The target is a protein from Bordetella annotated as an RND transporter, and the sequence used here may be just one domain of it.

Target sequence: MGFSRKLGSTFAMTTAMAVVSLATPMAFAQQASASGEVRRIDPAAGTVTIKHDAIAALDLPAMTLVYQAEPKLLADIKAGDKVSFTATRKDGRYIVTAISK

Starting nanobody: EVQLVESGGGLVQAGGSLRLFCAASGFTLGNKASAWLRQAPGKRREWVALIEDDGRTSYADSVKDRFTISRDNAKNTVSLQMNSLKPEDTAIYFCARLDSDNRMLWGQGTQVTVSS

Co-folded model of the target and the binder:
């Protein structure tokens, strides 16, 4: 389960292939559900900072991390809210794909 | 491409110590969160140690009190001091660090083998 590689911006767009062995191809969006507390929201940047429990499927310990999110997902979310969310990892960045209080 | 490079791995007898280093090539990462993870043969990769941007540290229970994560911002490195090593610590150790755009960068890993 290793990732990734390696790269400049153009390279990041194109290569997933070299993940040879372990099977380990390809563009694969792993999603995981988790719980946490919102620490900061920046709708203009499309980010939300969450202090969350460990998320083993994403190789994340319990920590505070900045996630990308479409601004519409954040409309009713504010700092201090306890949330449940779904996230994925793409190109080294972490993206919230669903979030609710 | 920017990559993290781990060093300091190797073969050591049980009870011994090793110090791993993780350096970024090409630029300074600052006080962003950094972690060490490991993957033993046949096992899922597991988190080992974390140092957050404010300097707080945390450790997996299996290594607590034996391993210490440290950050040297002047040298742009993160290290893992591993004391009282056990055969169960045998694994490939990976460094992970956030960059300034909150992208998690990963190293290729360094092998640590602890013989009994």
């Amino acid at each position: 389960m290793g990732f990734s590689r390696k790269l400049g911006s153009t390279f990041a767009m194109t290569t997933a292939m070299a993940v040879v062995s372990l099977a380990t191809p390809m563009a694969f969006a792993q999603q995981a559900s988790a719980s946490g507390e919102v620490r900061r929201i920046d709708p203009a940047a499309g980010t939300v900072t969450i202090k969350h429990d460990a998320i083993a499927a994403l190789d994340l310990p319990a920590m505070t991390l900045v996630y990308q999110a479409e601004p519409k997902l954040l409309a009713d979310i504010k700092a201090g809210d306890k949330v449940s969310f779904t996230a994925t990892r793409k190109d080294g960045r972490y993206i919230v794909t669903a979030i609710s209080k | 491409e920017v990559q993290l490079v781990e060093s300091g791995g190797g073969l050591v007898q049980a009870g011994g110590s090793l110090r791993l280093f993780c350096a970024a090539s090409g630029f300074t990462l600052g006080n962003k969160a950094s972690a060490w993870l490991r993957q033993a043969p046949g096992k899922r990769r597991e988190w080992v140690a974390l140092i957050e941007d404010d300097g707080r540290t945390s450790y997996a229970d299996s290594v607590k009190d034996r391993f210490t994560i440290s950050r040297d911002n002047a040298k742009n490195t993160v290290s893992l001091q591993m004391n009282s090593l056990k055969p169960e610590d045998t694994a490939i150790y990976f460094c992970a660090r956030l960059d300034s755009d909150n992208r998690m960068l990963w190293g290729q890993g360094t092998q640590v083998t602890v013989s009994s």

The site combined a loop-and-strand stretch, Asp59 to Val66, with a second stretch from Arg89 to Tyr94. Residues are numbered sequentially along each chain, without an antibody numbering scheme. All structures and binding outcomes were computed, and none was measured. Each trial mutated the nanobody and was compared with the baseline, the best design up to that point.

The first trial put phenylalanine in place of Met104 in CDR3, and predicted binding was impaired. Methionine had packed against the target's Tyr94 and shared a backbone hydrogen bond with Gly92. The ring kept both and also reached Leu60 and Met63, but the pose shifted. The extra contacts alone did not explain the loss.

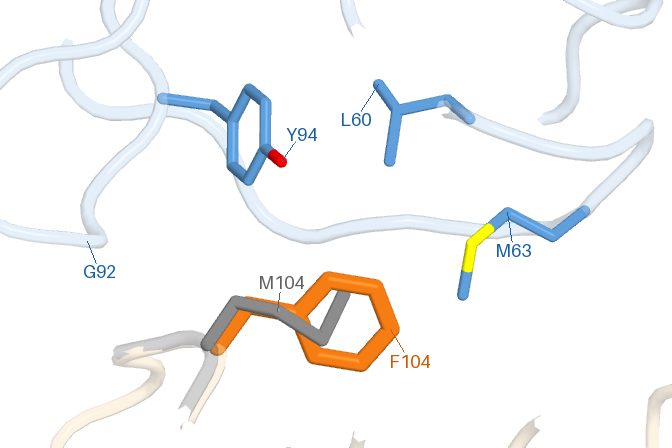
Phenylalanine in place of Met104, with the old side chain gray, the new one orange and the target's Leu60, Met63, Gly92 and Tyr94 blue. Each close-up shows one of several predicted models, with close polar atoms joined by dashes; the description keeps to bonds found in a majority of the models.

With glutamate in place of Asp101 in CDR3, binding was expected to improve. Aspartate had only grazed the target's Arg93. In a shifted pose, glutamate formed a salt bridge with it and added a hydrogen bond through its backbone, probably helped by being one carbon longer. This became the baseline.

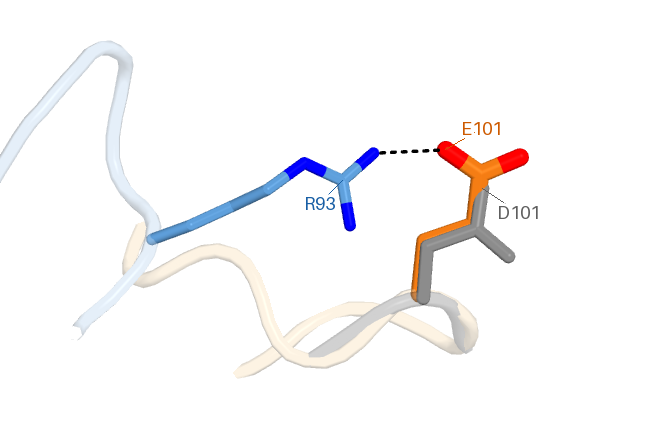
Glutamate in place of Asp101, beside the target's Arg93.

Methionine in place of Leu50 in CDR2, together with isoleucine in place of Met104, gave a seemingly much weaker binder. Leu50 had rested against the target's Pro61 and Met63, while Met104 had touched Arg89, Gly92 and Tyr94. The variant could not be placed reliably, and neither mutation could be singled out.

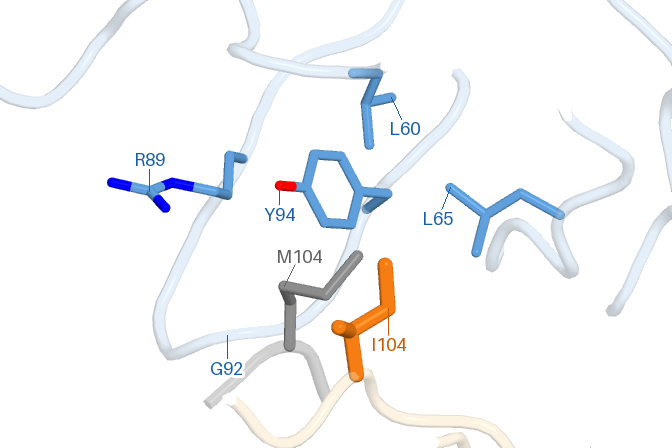
Isoleucine in place of Met104, near the target's Leu60, Leu65, Arg89, Gly92 and Tyr94.

Phenylalanine in place of Leu50 and glycine in place of Leu98 in CDR3 sharply impaired predicted binding. The nanobody took a different pose, with the ring against the target's Thr64 instead of Pro61 and Met63. Glycine had no side chain to replace the leucine's packing on Leu65, so both original hydrophobic anchors were gone.

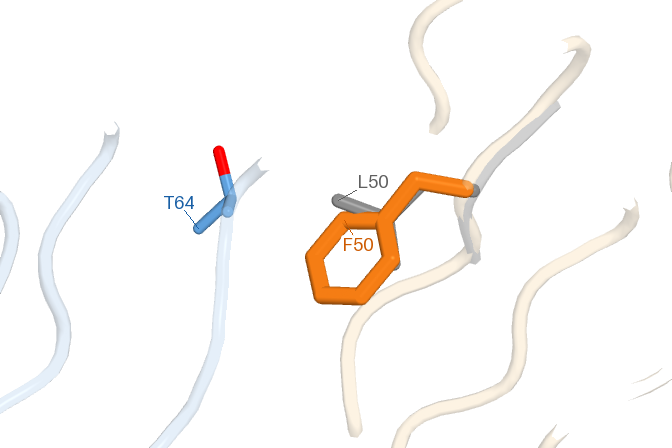
Phenylalanine in place of Leu50 by the target's Thr64, with the old binder laid onto the new pose.

With glycine in place of Ala33 in CDR1, binding would probably be badly compromised. Alanine had merely brushed the target's Met63, yet without it no dependable pose emerged. So small a contact hardly explained this, and glycine may have loosened the nanobody's own backbone.

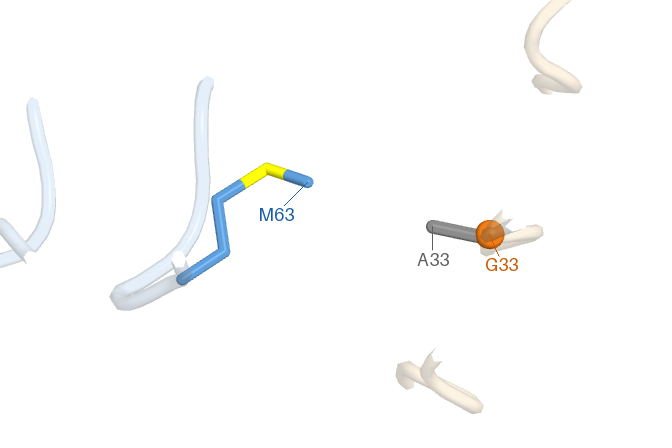
Glycine in place of Ala33 near the target's Met63, with the variant laid onto the earlier design's pose.

The variant with tryptophan in place of Arg103 in CDR3 was modelled as a far weaker binder. Arginine had packed on the target's Gly92, despite lying near the like charge of Arg93. Tryptophan removed that repulsion but left the pose uncertain, suggesting that a broad, rigid ring suited this loop poorly.

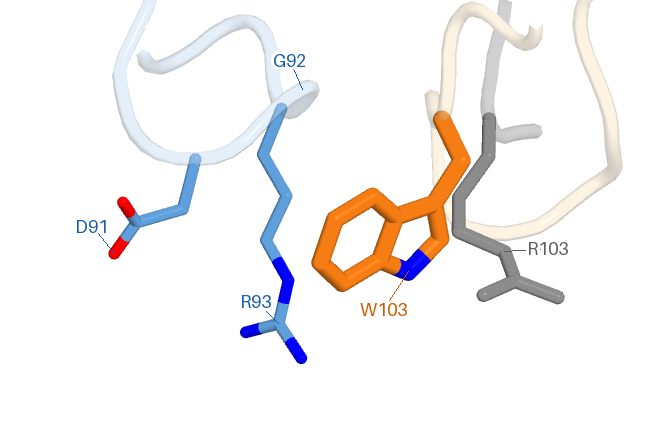
Tryptophan in place of Arg103, by the target's Asp91, Gly92 and Arg93.

For tyrosine in place of Ala33 plus aspartate in place of Asn102 in CDR3, the computed verdict was essentially no change. Tyrosine hydrogen-bonded to the backbone of the target's Thr64 and packed on Leu65 and Val66. Position 102 traded its packing on Val66 for a backbone hydrogen bond to Gln68. The pose shifted, and the nanobody's Leu50 lost Pro61. Gains and losses may have cancelled, and the baseline stayed.

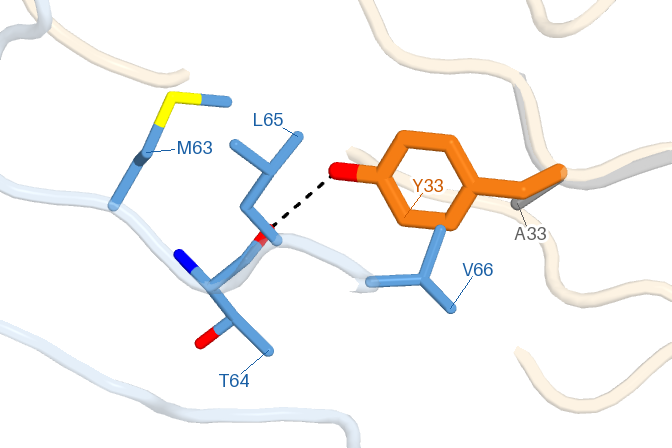
Tyrosine in place of Ala33 along the target's Met63 to Val66, with the old binder laid onto the new pose.

Phenylalanine in place of Ala33 with glutamine in place of Arg103 was expected to weaken binding greatly. No trustworthy pose remained to show what replaced their contacts with the target's Met63 and Gly92. Since a ring at 33 had just been accommodated, losing the arginine was the likelier cause, though this was not isolated.

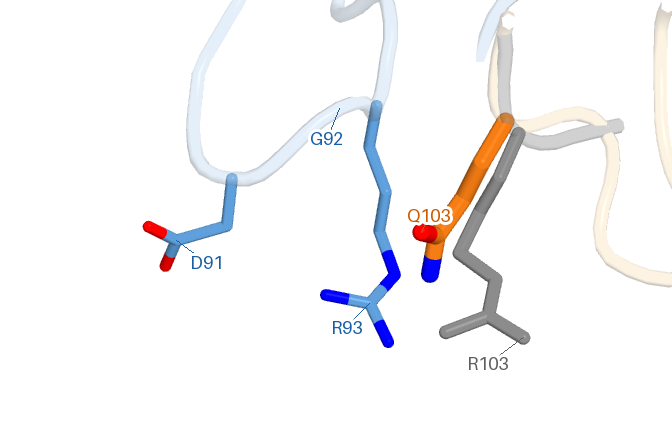
Glutamine in place of Arg103, near the target's Asp91, Gly92 and Arg93.

Threonine in place of Glu52 in CDR2 and glycine in place of Arg103 also gave a seemingly far weaker binder, with no settled pose. Glu52 had only skimmed the target's Met63 and Thr64 in this baseline. Glycine removed the side chain that had lain against Gly92, but the two effects could not be separated.

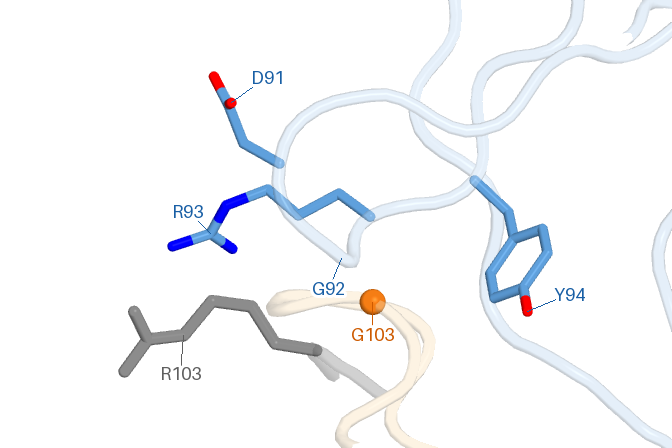
Glycine in place of Arg103 near the target's Asp91 to Tyr94, with the variant laid onto the earlier design's pose.

Proline in place of Ala33 and glycine in place of Glu101 impaired predicted binding. Proline packed more fully on the target's Met63, but glycine gave up the salt bridge and hydrogen bond to Arg93. The nanobody's Arg45 also came near the like-charged Arg89. These polar costs plausibly outweighed the new packing.

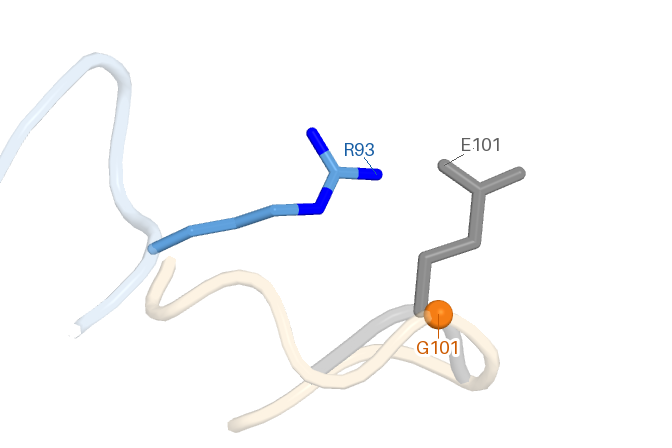
Glycine in place of Glu101, beside the target's Arg93.

With arginine in place of Lys32 in CDR1 and serine in place of Glu101, binding would probably be improved. Neither residue at 32 touched the target consistently. Serine kept the backbone hydrogen bond to the target's Arg93 and replaced the salt bridge with a side-chain hydrogen bond, so a negative charge appeared unnecessary. Both mutations entered the baseline, with the credit shared.

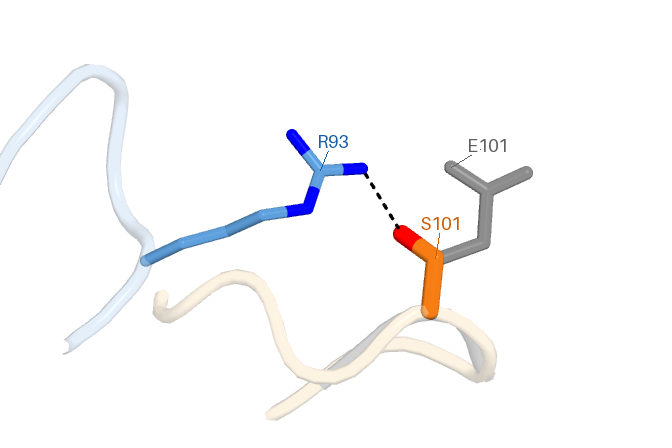
Serine in place of Glu101, beside the target's Arg93.

Phenylalanine in place of Arg103 produced a much weaker binder in the model. Arginine had packed along the target's Gly92 and Arg93, whereas the variant had no convincing pose. As with tryptophan, a ring apparently could not substitute for a long, flexible, charged side chain.

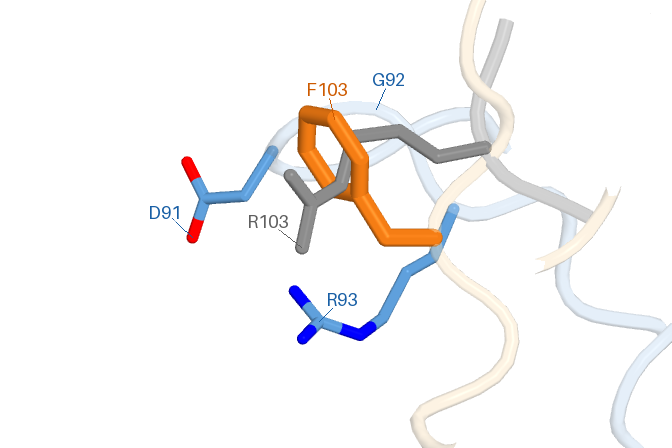
Phenylalanine in place of Arg103, by the target's Asp91, Gly92 and Arg93.

For methionine in place of Leu50 with aspartate in place of Asn102, the predicted verdict was severe impairment. Methionine did not hold the target's Pro61 and Met63, and aspartate left Val66 and only grazed Arg93. Hydrogen bonds from the nanobody's Glu52 to Thr64 and Ser101 to Arg93 vanished too. Aspartate had been tolerated in another pairing, which cast suspicion on the methionine.

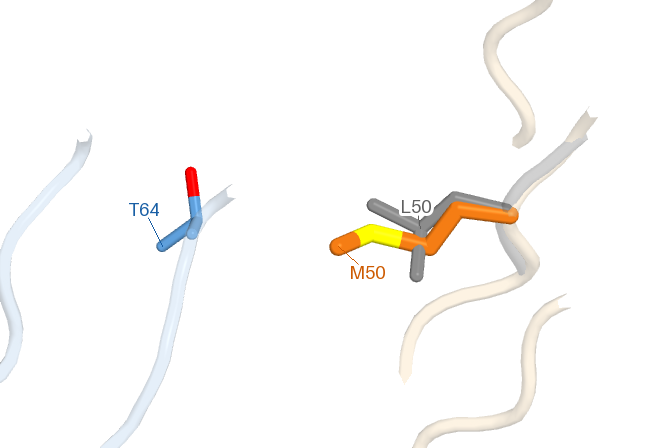
Methionine in place of Leu50 near the target's Thr64, with the old binder laid onto the new pose.

Lysine in place of Arg32 and phenylalanine in place of Met104 were predicted to compromise binding heavily. Position 32 still made no lasting contact. The ring again packed on the target's Leu60, Met63 and Tyr94, but the backbone bond to Gly92 was lost, as was a hydrogen bond from the nanobody's Ser101 to Arg93. The bulkier side chain may have disturbed CDR3.

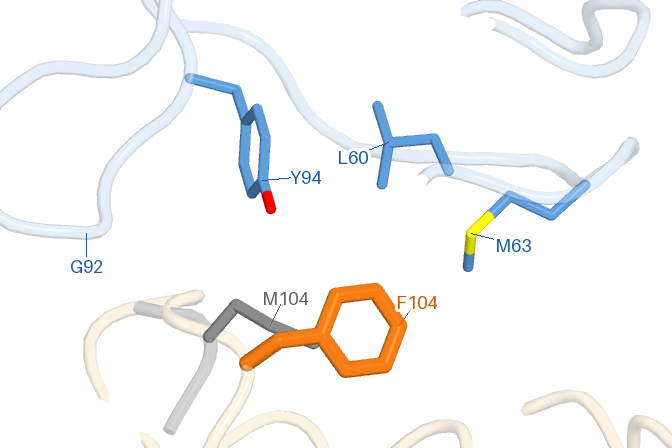
Phenylalanine in place of Met104, among the target's Leu60, Met63, Gly92 and Tyr94.

Isoleucine in place of Thr57 in CDR2 and proline in place of Ser100 in CDR3 gave a seemingly stronger binder, and both were carried forward. Neither position touched the target steadily before or after, so contacts offered no explanation. Proline may have stiffened CDR3 in a useful shape, but it was not tested alone.

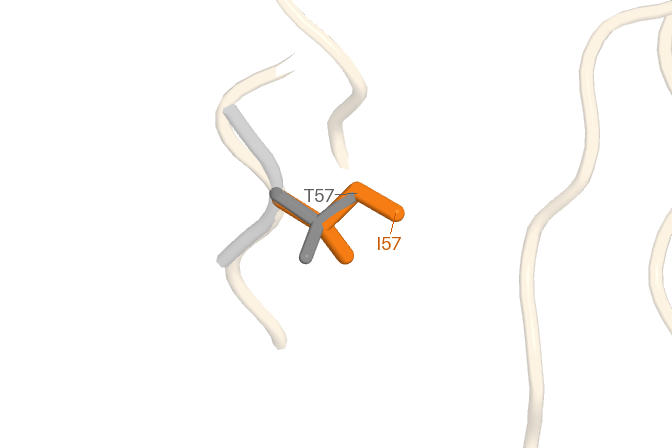
Isoleucine in place of Thr57, with no target residue close enough to be drawn.

Aspartate in place of Leu50 and lysine in place of Arg103 greatly impaired predicted binding. Aspartate, a poor match for the hydrophobic Pro61 and Met63 of the target, left them and only brushed Thr64. Lysine still packed on Gly92 and Arg93 but lacked arginine's hydrogen bond to the backbone of Asp91. The pose shifted, and the nanobody's Glu52 lost Met63 and Thr64.

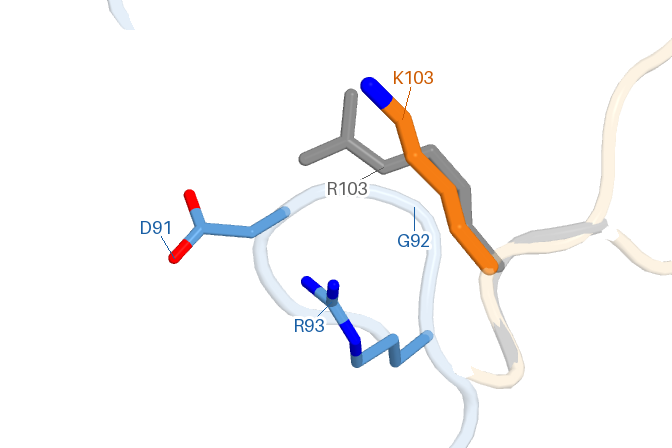
Lysine in place of Arg103 by the target's Asp91, Gly92 and Arg93, with the old binder laid onto the new pose.

The best design overall carried arginine in place of Lys32, isoleucine in place of Thr57, proline in place of Ser100 and serine in place of Asp101. It was predicted to bind far better than the start, with a confidently modelled interface.

Final nanobody: EVQLVESGGGLVQAGGSLRLFCAASGFTLGNRASAWLRQAPGKRREWVALIEDDGRISYADSVKDRFTISRDNAKNTVSLQMNSLKPEDTAIYFCARLDPSNRMLWGQGTQVTVSS

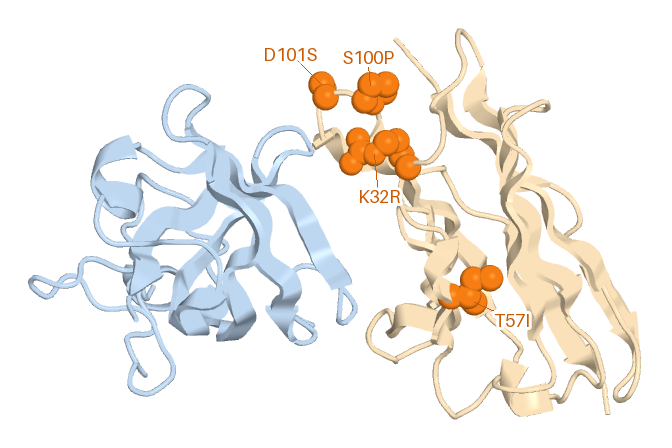
The final complex, with the target pale blue, the binder pale orange and side chains that differ from the start as orange spheres.

For this target, the predictions favored hydrophobic cover along the first stretch: the nanobody's Trp47 and Leu50 on Pro61, Leu50 on Met63, and Leu98 on Leu65. Around these, Glu52 bonded to the backbone of Thr64 and Asn102 packed on Val66. The target's Asp59 was met by a salt bridge from framework Arg45, with Leu37 and Trp106 alongside.

At the second stretch, the models preferred a residue at 101 that bonded to the target's Arg93, as serine and glutamate did. They also favored arginine at 103, against Asp91 to Arg93, and flexible methionine at 104, against Gly92 and Tyr94. They argued against rings at 103 or 104, glycine at 33, and replacing Leu50, although that leucine was only ever changed alongside another mutation.